A binder to this site on the MazG nucleotide pyrophosphohydrolase domain protein from Planctomycetota had to satisfy two kinds of surface: helices rich in carboxylates, and a loop presenting aromatic rings, a cysteine and an arginine. Covering such a site strips water from charged groups, which is costly unless they find new partners. All structures and binding effects described here were inferred by computation, and none was measured.

Target sequence: MNREPNNADRAAWAENALEVFTVETYCGRYPRNLERDDLETAVGDLIADLLHYANRKGLDTDEILRSASFHFEAELAEEAQNV

Starting antibody Fv: VH: EVQLVESGGGLVQPGGSLRLSCAASGFTISEYAMNWVRQAPGKGLEWVGEIIKTPRSPTTHYAESVKGRFTISRDDSKNSLYLQMNSLKTEDTAVYYCARELLVLDGGLNRIVGFDPWGQGTTVTVSS VL: DIVMTQTPLSLSVTPGQPASISCKSSQSLLQYNGRTRLNWVLQKPGQSPQRLIYEVSNRSSGVPDRFSGSGSGTDFTLKISRVEAEDVGVYYCMQTDYHSTFGQGTKLEIK

Binder residues carry the prefix H: (heavy chain) or L: (light chain), and target residues carry none. Numbering is sequential along each chain. Initially, CDR-H2 faced Tyr26, Asp38 and Asp45, H:Glu50 and H:Glu101 paired with Arg29, and CDR-L1 lay against Glu19, Tyr30 and Arg32. Each variant was compared with its parent sequence, the best design up to that point.

## Variant 1: H:T59Y

Adding H:T59Y was predicted to make binding weaker. In CDR-H2, H:Thr59 had rested against Asp38 and hydrogen-bonded to it. The variant could not be placed reliably on the target, so a poor fit for the rigid aromatic ring remained only a possible explanation.

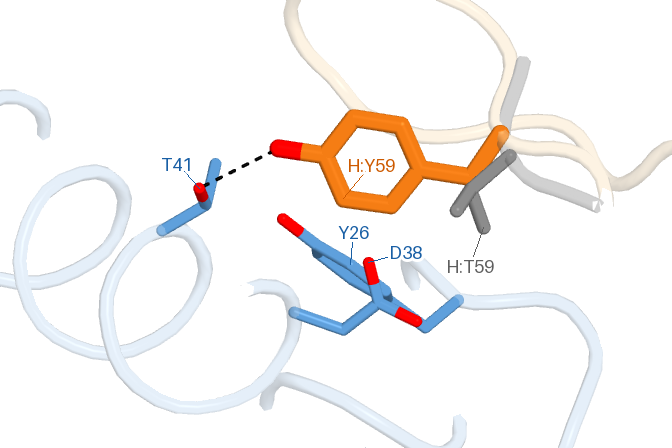
H:T59Y near Tyr26, Asp38 and Thr41, with the old side chain gray, the new one orange and target residues blue. In every panel, a dashed line is a polar contact in that particular model; the discussion ignores those that don't recur across predictions.

## Variant 2: L:Q31N

Modeling suggested that, upon L:Q31N, the binder roughly retained its affinity. The shorter CDR-L1 amide kept glutamine's contact with Tyr30 and hydrogen bond to Arg32. A new hydrogen bond to Tyr30 and a salt bridge from L:Asp97 to Arg32 brought no evident benefit, and the parent sequence was kept.

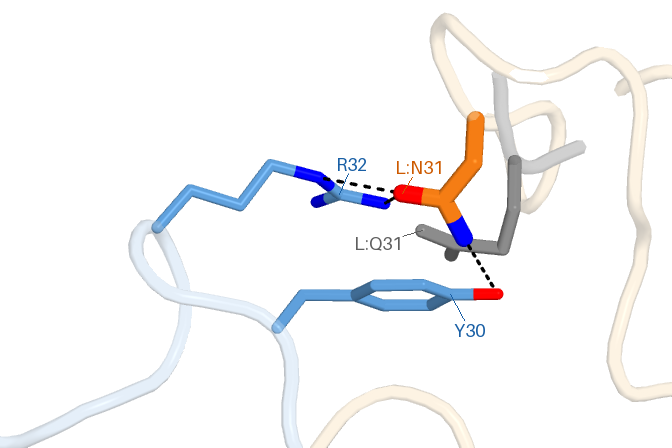
L:Q31N beside Tyr30 and Arg32.

## Variant 3: H:R111Y and L:R37G

H:R111Y with L:R37G merited attention because it left predicted binding about the same. Neither residue at H:111, in CDR-H3, engaged the target steadily. In CDR-L1, glycine gave up L:Arg37's hydrogen bond to the Gly28 backbone and its packing against Tyr30. New contacts, of H:Pro55 with Phe21 and L:Gln31 with Asn33, may have compensated. The pair was not adopted.

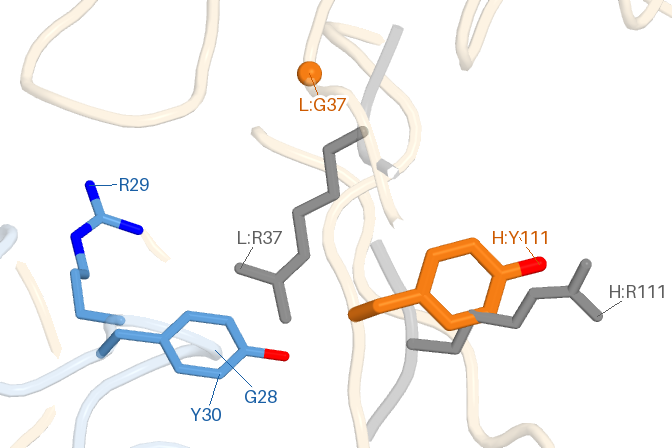
L:R37G and H:R111Y, with Gly28, Arg29 and Tyr30.

## Variant 4: L:Q31L and L:R37Y

Adding L:Q31L and L:R37Y was expected to make little difference to binding. Leucine still lay against Tyr30 but could not hydrogen-bond to Arg32, and tyrosine only grazed arginine's former partners, Gly28 and Tyr30. Nearby, L:Tyr32 gained a hydrogen bond to Asn16. This part of CDR-L1 appeared tolerant, and the parent sequence stood.

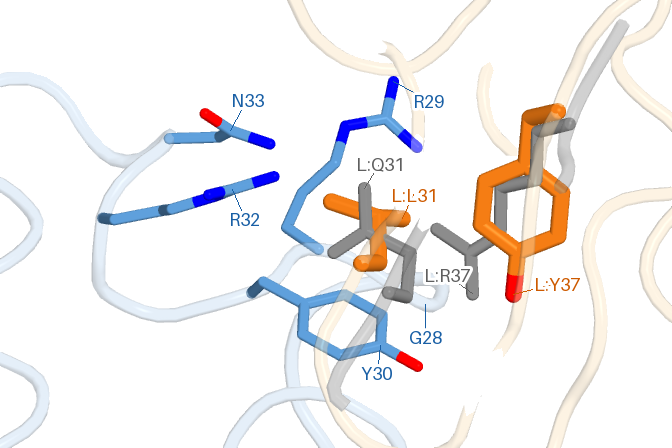
L:Q31L and L:R37Y around Gly28, Tyr30 and Arg32.

## Variant 5: H:T54Q

Upon H:T54Q, modeling suggested, the binder lost affinity. H:Thr54 in CDR-H2 had packed against Tyr26, and no dependable arrangement emerged for glutamine. A longer, flexible amide may have suited that ring less well than a compact, branched side chain.

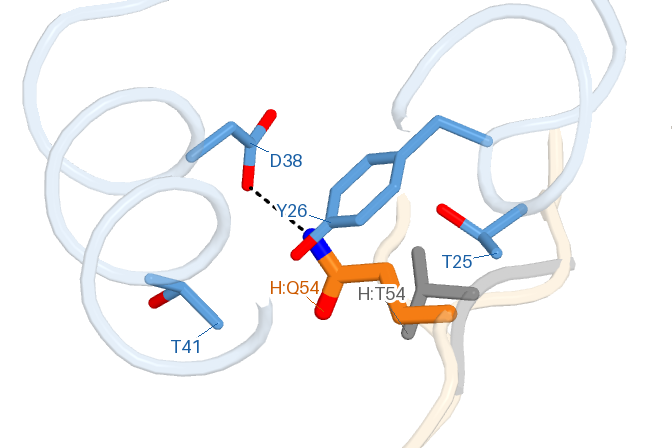
H:T54Q among Thr25, Tyr26, Asp38 and Thr41.

## Variant 6: H:T54Y and L:Y98L

H:T54Y with L:Y98L was of interest because it greatly impaired predicted binding. The original residues had touched Tyr26 and, from CDR-L3, Asn33, respectively, and the new geometry was uncertain. The result again fitted limited room at H:54, although the light-chain substitution could also have contributed.

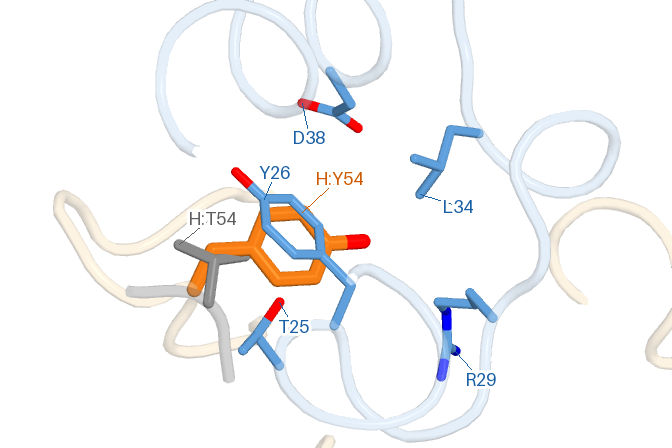
H:T54Y near Thr25, Tyr26, Arg29, Leu34 and Asp38.

## Variant 7: H:R56F

Introducing H:R56F was predicted to make binding much weaker. H:Arg56 in CDR-H2 had lain against Asp45 and formed a salt bridge with it. No trustworthy complex was obtained, but phenylalanine offered neither charge nor side-chain hydrogen bonds, and probably left this helical carboxylate without a partner.

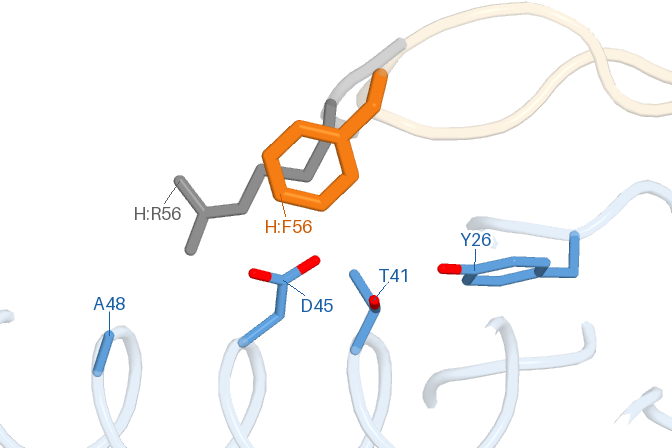
H:R56F with Tyr26, Thr41, Asp45 and Ala48.

## Variant 8: H:P55K and L:Y98T

Modeling indicated that, with H:P55K and L:Y98T, affinity fell. H:Pro55 had nestled against Thr25, Tyr26 and Asp45, and L:Tyr98 against Asn33, but their replacements could not be located with confidence. Losing proline's compact ring may have loosened CDR-H2, though neither substitution was tested alone.

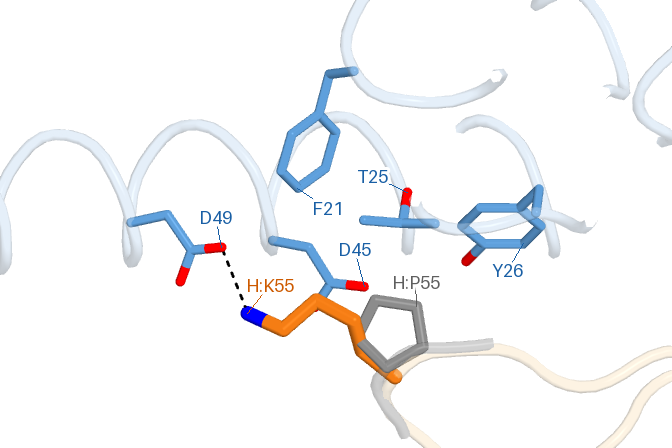
H:P55K among Phe21, Thr25, Tyr26, Asp45 and Asp49.

## Variant 9: L:Y32S

L:Y32S deserved a look because it improved predicted binding. Tyrosine in CDR-L1 had merely leaned on Glu19, whereas serine hydrogen-bonded to it, and a small hydroxyl plausibly suited the carboxylate better than a ring did. Elsewhere, H:Pro55 reached Phe21, L:Arg37 packed against Gly28, and L:Asp97 formed a salt bridge with Arg32. This variant became the parent sequence.

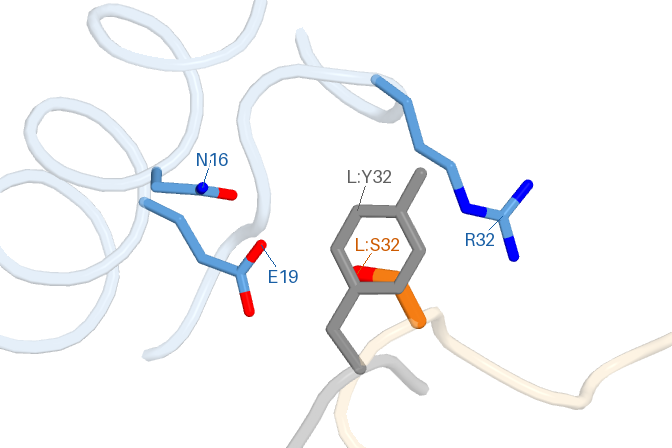
L:Y32S beside Asn16, Glu19 and Arg32.

## Variant 10: H:T59G and L:R37G

Adding H:T59G and L:R37G was expected to make binding tighter. Neither glycine held a steady contact, so threonine's hold on Asp38 and arginine's on Gly28 and Tyr30 disappeared. H:Asn110 gained contact with Val23, L:Gln31 with Asn33 and L:Tyr98 with Glu35, while H:Pro55 left Phe21 and L:Asp97 lost its bonds to Arg32 and Asn33. This exchange did not clearly explain the gain. Both substitutions were carried forward.

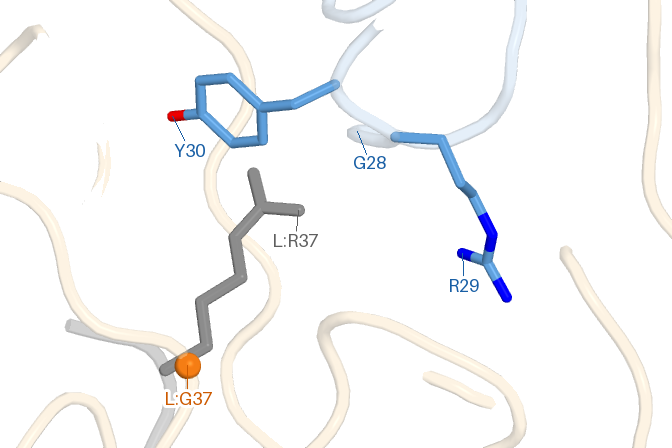
L:R37G next to Gly28, Arg29 and Tyr30.

## Variant 11: L:Q31S and L:D97E

Modeling suggested that, upon L:Q31S and L:D97E, the binder lost affinity. Serine kept glutamine's hydrogen bond to Arg32 but not its contacts with Tyr30 and Asn33. Glutamate in CDR-L3, like aspartate, only brushed Arg32 and Asn33. Although H:His61 gained a hydrogen bond to Asp37, CDR-H3 lost contacts with Val23 and Cys27, and H:Glu50 approached Glu35 and Asp38, suggesting a shifted binder that suffered charge repulsion.

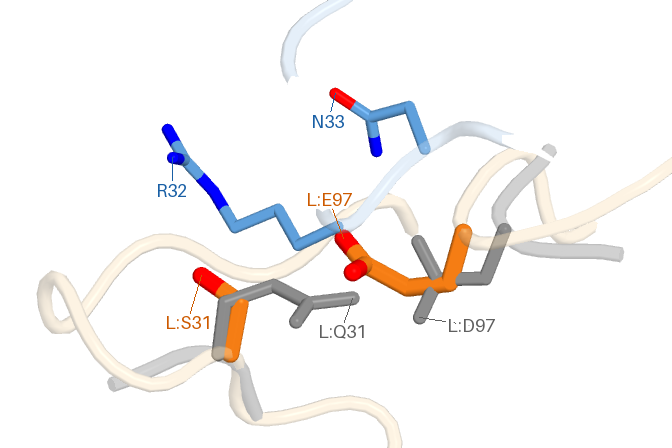
L:Q31S and L:D97E near Arg32 and Asn33, with the old binder overlaid on the new pose.

## Variant 12: H:A33E and H:R56H

H:A33E with H:R56H was notable because it severely impaired computed binding. H:Ala33 in CDR-H1 had touched Cys27, and H:Arg56 by now bridged Asp45 and Asp49. The variant's structure was unresolved. Glutamate may have crowded Cys27, the shorter and mostly neutral histidine may have forfeited the salt bridges, or both.

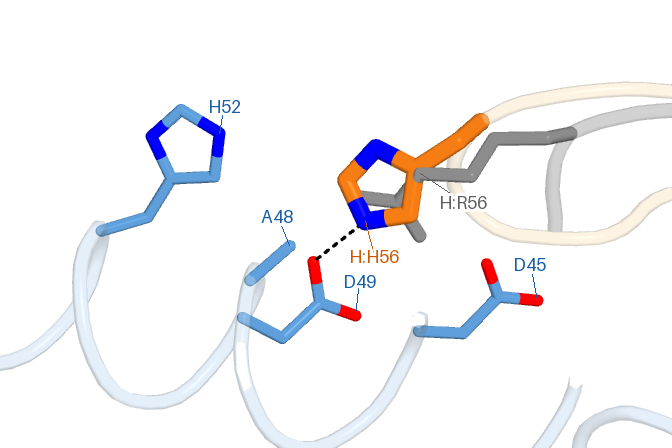
H:R56H facing Asp45, Ala48, Asp49 and His52.

## Variant 13: H:G59K and L:N33D

Adding H:G59K and L:N33D was predicted to tighten binding. Where glycine had made no lasting contact, lysine formed a salt bridge with Asp38 and both touched and hydrogen-bonded to Thr41. In CDR-L1, aspartate preserved asparagine's packing and hydrogen bond with Tyr30, despite lying near the like charge of Glu19. H:Pro55 regained Phe21, and H:Leu109 left Val23. Lysine's contacts offered a plausible explanation, but its effect was not isolated. Both substitutions entered the parent sequence.

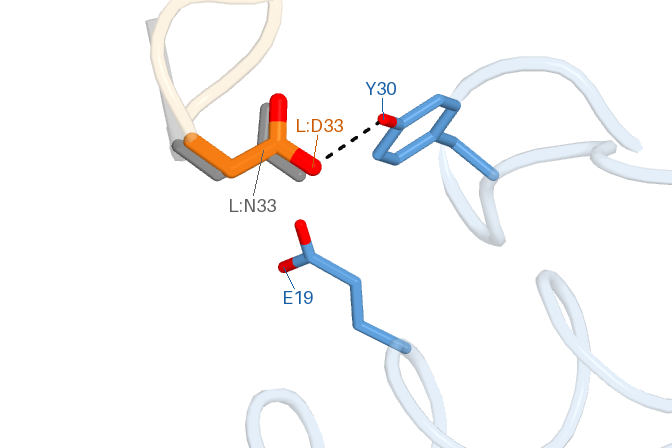
L:N33D beside Glu19 and Tyr30.

## Variant 14: H:E101T and L:D33E

With H:E101T and L:D33E, the modeled affinity declined. Threonine in CDR-H3 abandoned the salt bridge to Arg29, and the longer acid at L:33 no longer engaged Tyr30. H:Ile52 also lost contact with Arg29, H:His61 its packing against Asp38, and L:Gln31 its hydrogen bond to Arg32. New contacts of L:Ser32 with Tyr30 and L:Tyr98 with Asn33 apparently fell short of compensating.

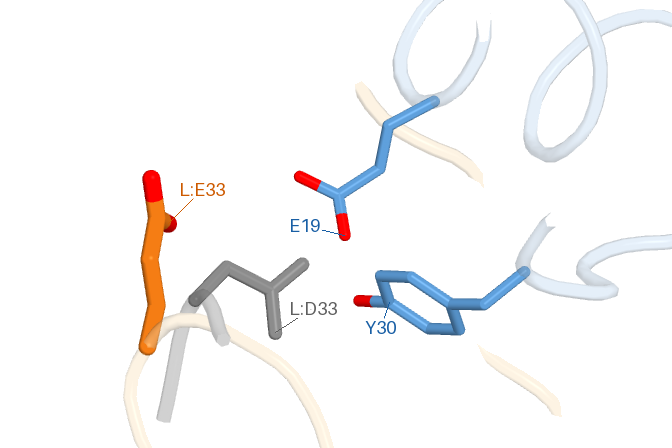
L:D33E with Glu19 and Tyr30.

## Variant 15: H:P55S and H:K59T

H:P55S with H:K59T merited a look because it weakened predicted binding. Serine hydrogen-bonded to Asp45 and, backbone to backbone, to Thr25, but lacked proline's packing against Phe21 and Tyr26. Threonine replaced lysine's salt bridge to Asp38 with a hydrogen bond and missed Thr41, while H:Arg56 lost its salt bridge to Asp45. Neutral hydrogen bonds seemed a poor exchange for nonpolar packing and charge pairing.

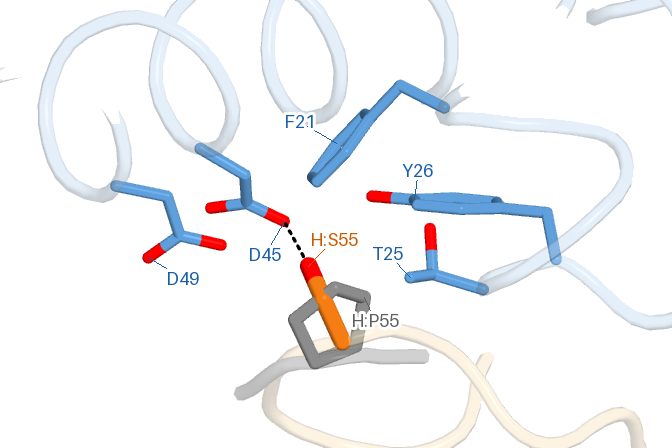
H:P55S among Phe21, Thr25, Tyr26, Asp45 and Asp49.

## What the predictions favored

Variant 13 was the best design overall. It differed from the start by H:T59K, L:Y32S, L:N33D and L:R37G and was predicted to bind far better, with an interface modeled at moderate confidence.

Final sequence: VH: EVQLVESGGGLVQPGGSLRLSCAASGFTISEYAMNWVRQAPGKGLEWVGEIIKTPRSPKTHYAESVKGRFTISRDDSKNSLYLQMNSLKTEDTAVYYCARELLVLDGGLNRIVGFDPWGQGTTVTVSS VL: DIVMTQTPLSLSVTPGQPASISCKSSQSLLQSDGRTGLNWVLQKPGQSPQRLIYEVSNRSSGVPDRFSGSGSGTDFTLKISRVEAEDVGVYYCMQTDYHSTFGQGTKLEIK

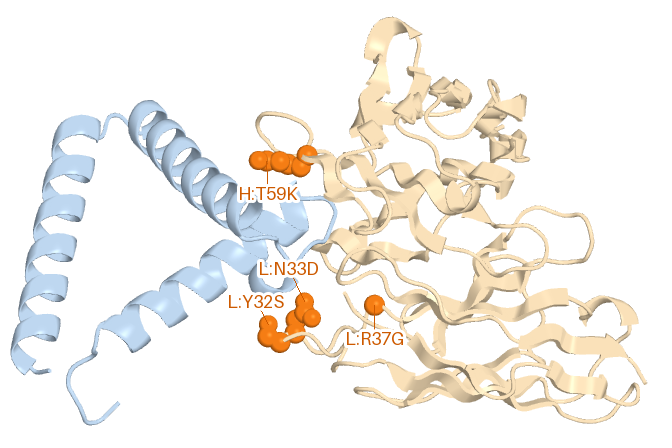
The final complex, with the target pale blue, the binder pale orange and side chains that differ from the start as orange spheres.

The predictions favored a CDR-H2 that brought positive charge to the acidic helical surface, with arginine at H:56 for Asp45 and Asp49 and lysine at H:59 for Asp38. Beside these, they favored compact side chains against the target's rings: threonine at H:54 on Tyr26, and proline at H:55 on Phe21 and Tyr26. At the target loop, the best design kept a small H:Ala33 against Cys27 and paired Arg29 with H:Glu101 and the never-varied H:Glu50. Among these preferences, only those at H:54 and H:56 were isolated by single substitutions.

In the light chain, the predictions favored a small hydrogen-bond donor at L:32 for Glu19 and side chains at L:31 and L:33 that stayed against Tyr30, while arginine at L:37 appeared dispensable. They disfavored aromatic rings at H:56 and H:59 and larger residues at H:54. Less certainly, since the evidence came from paired substitutions, they also disfavored replacing H:Pro55, placing an acid at H:33 or removing the acid at H:101.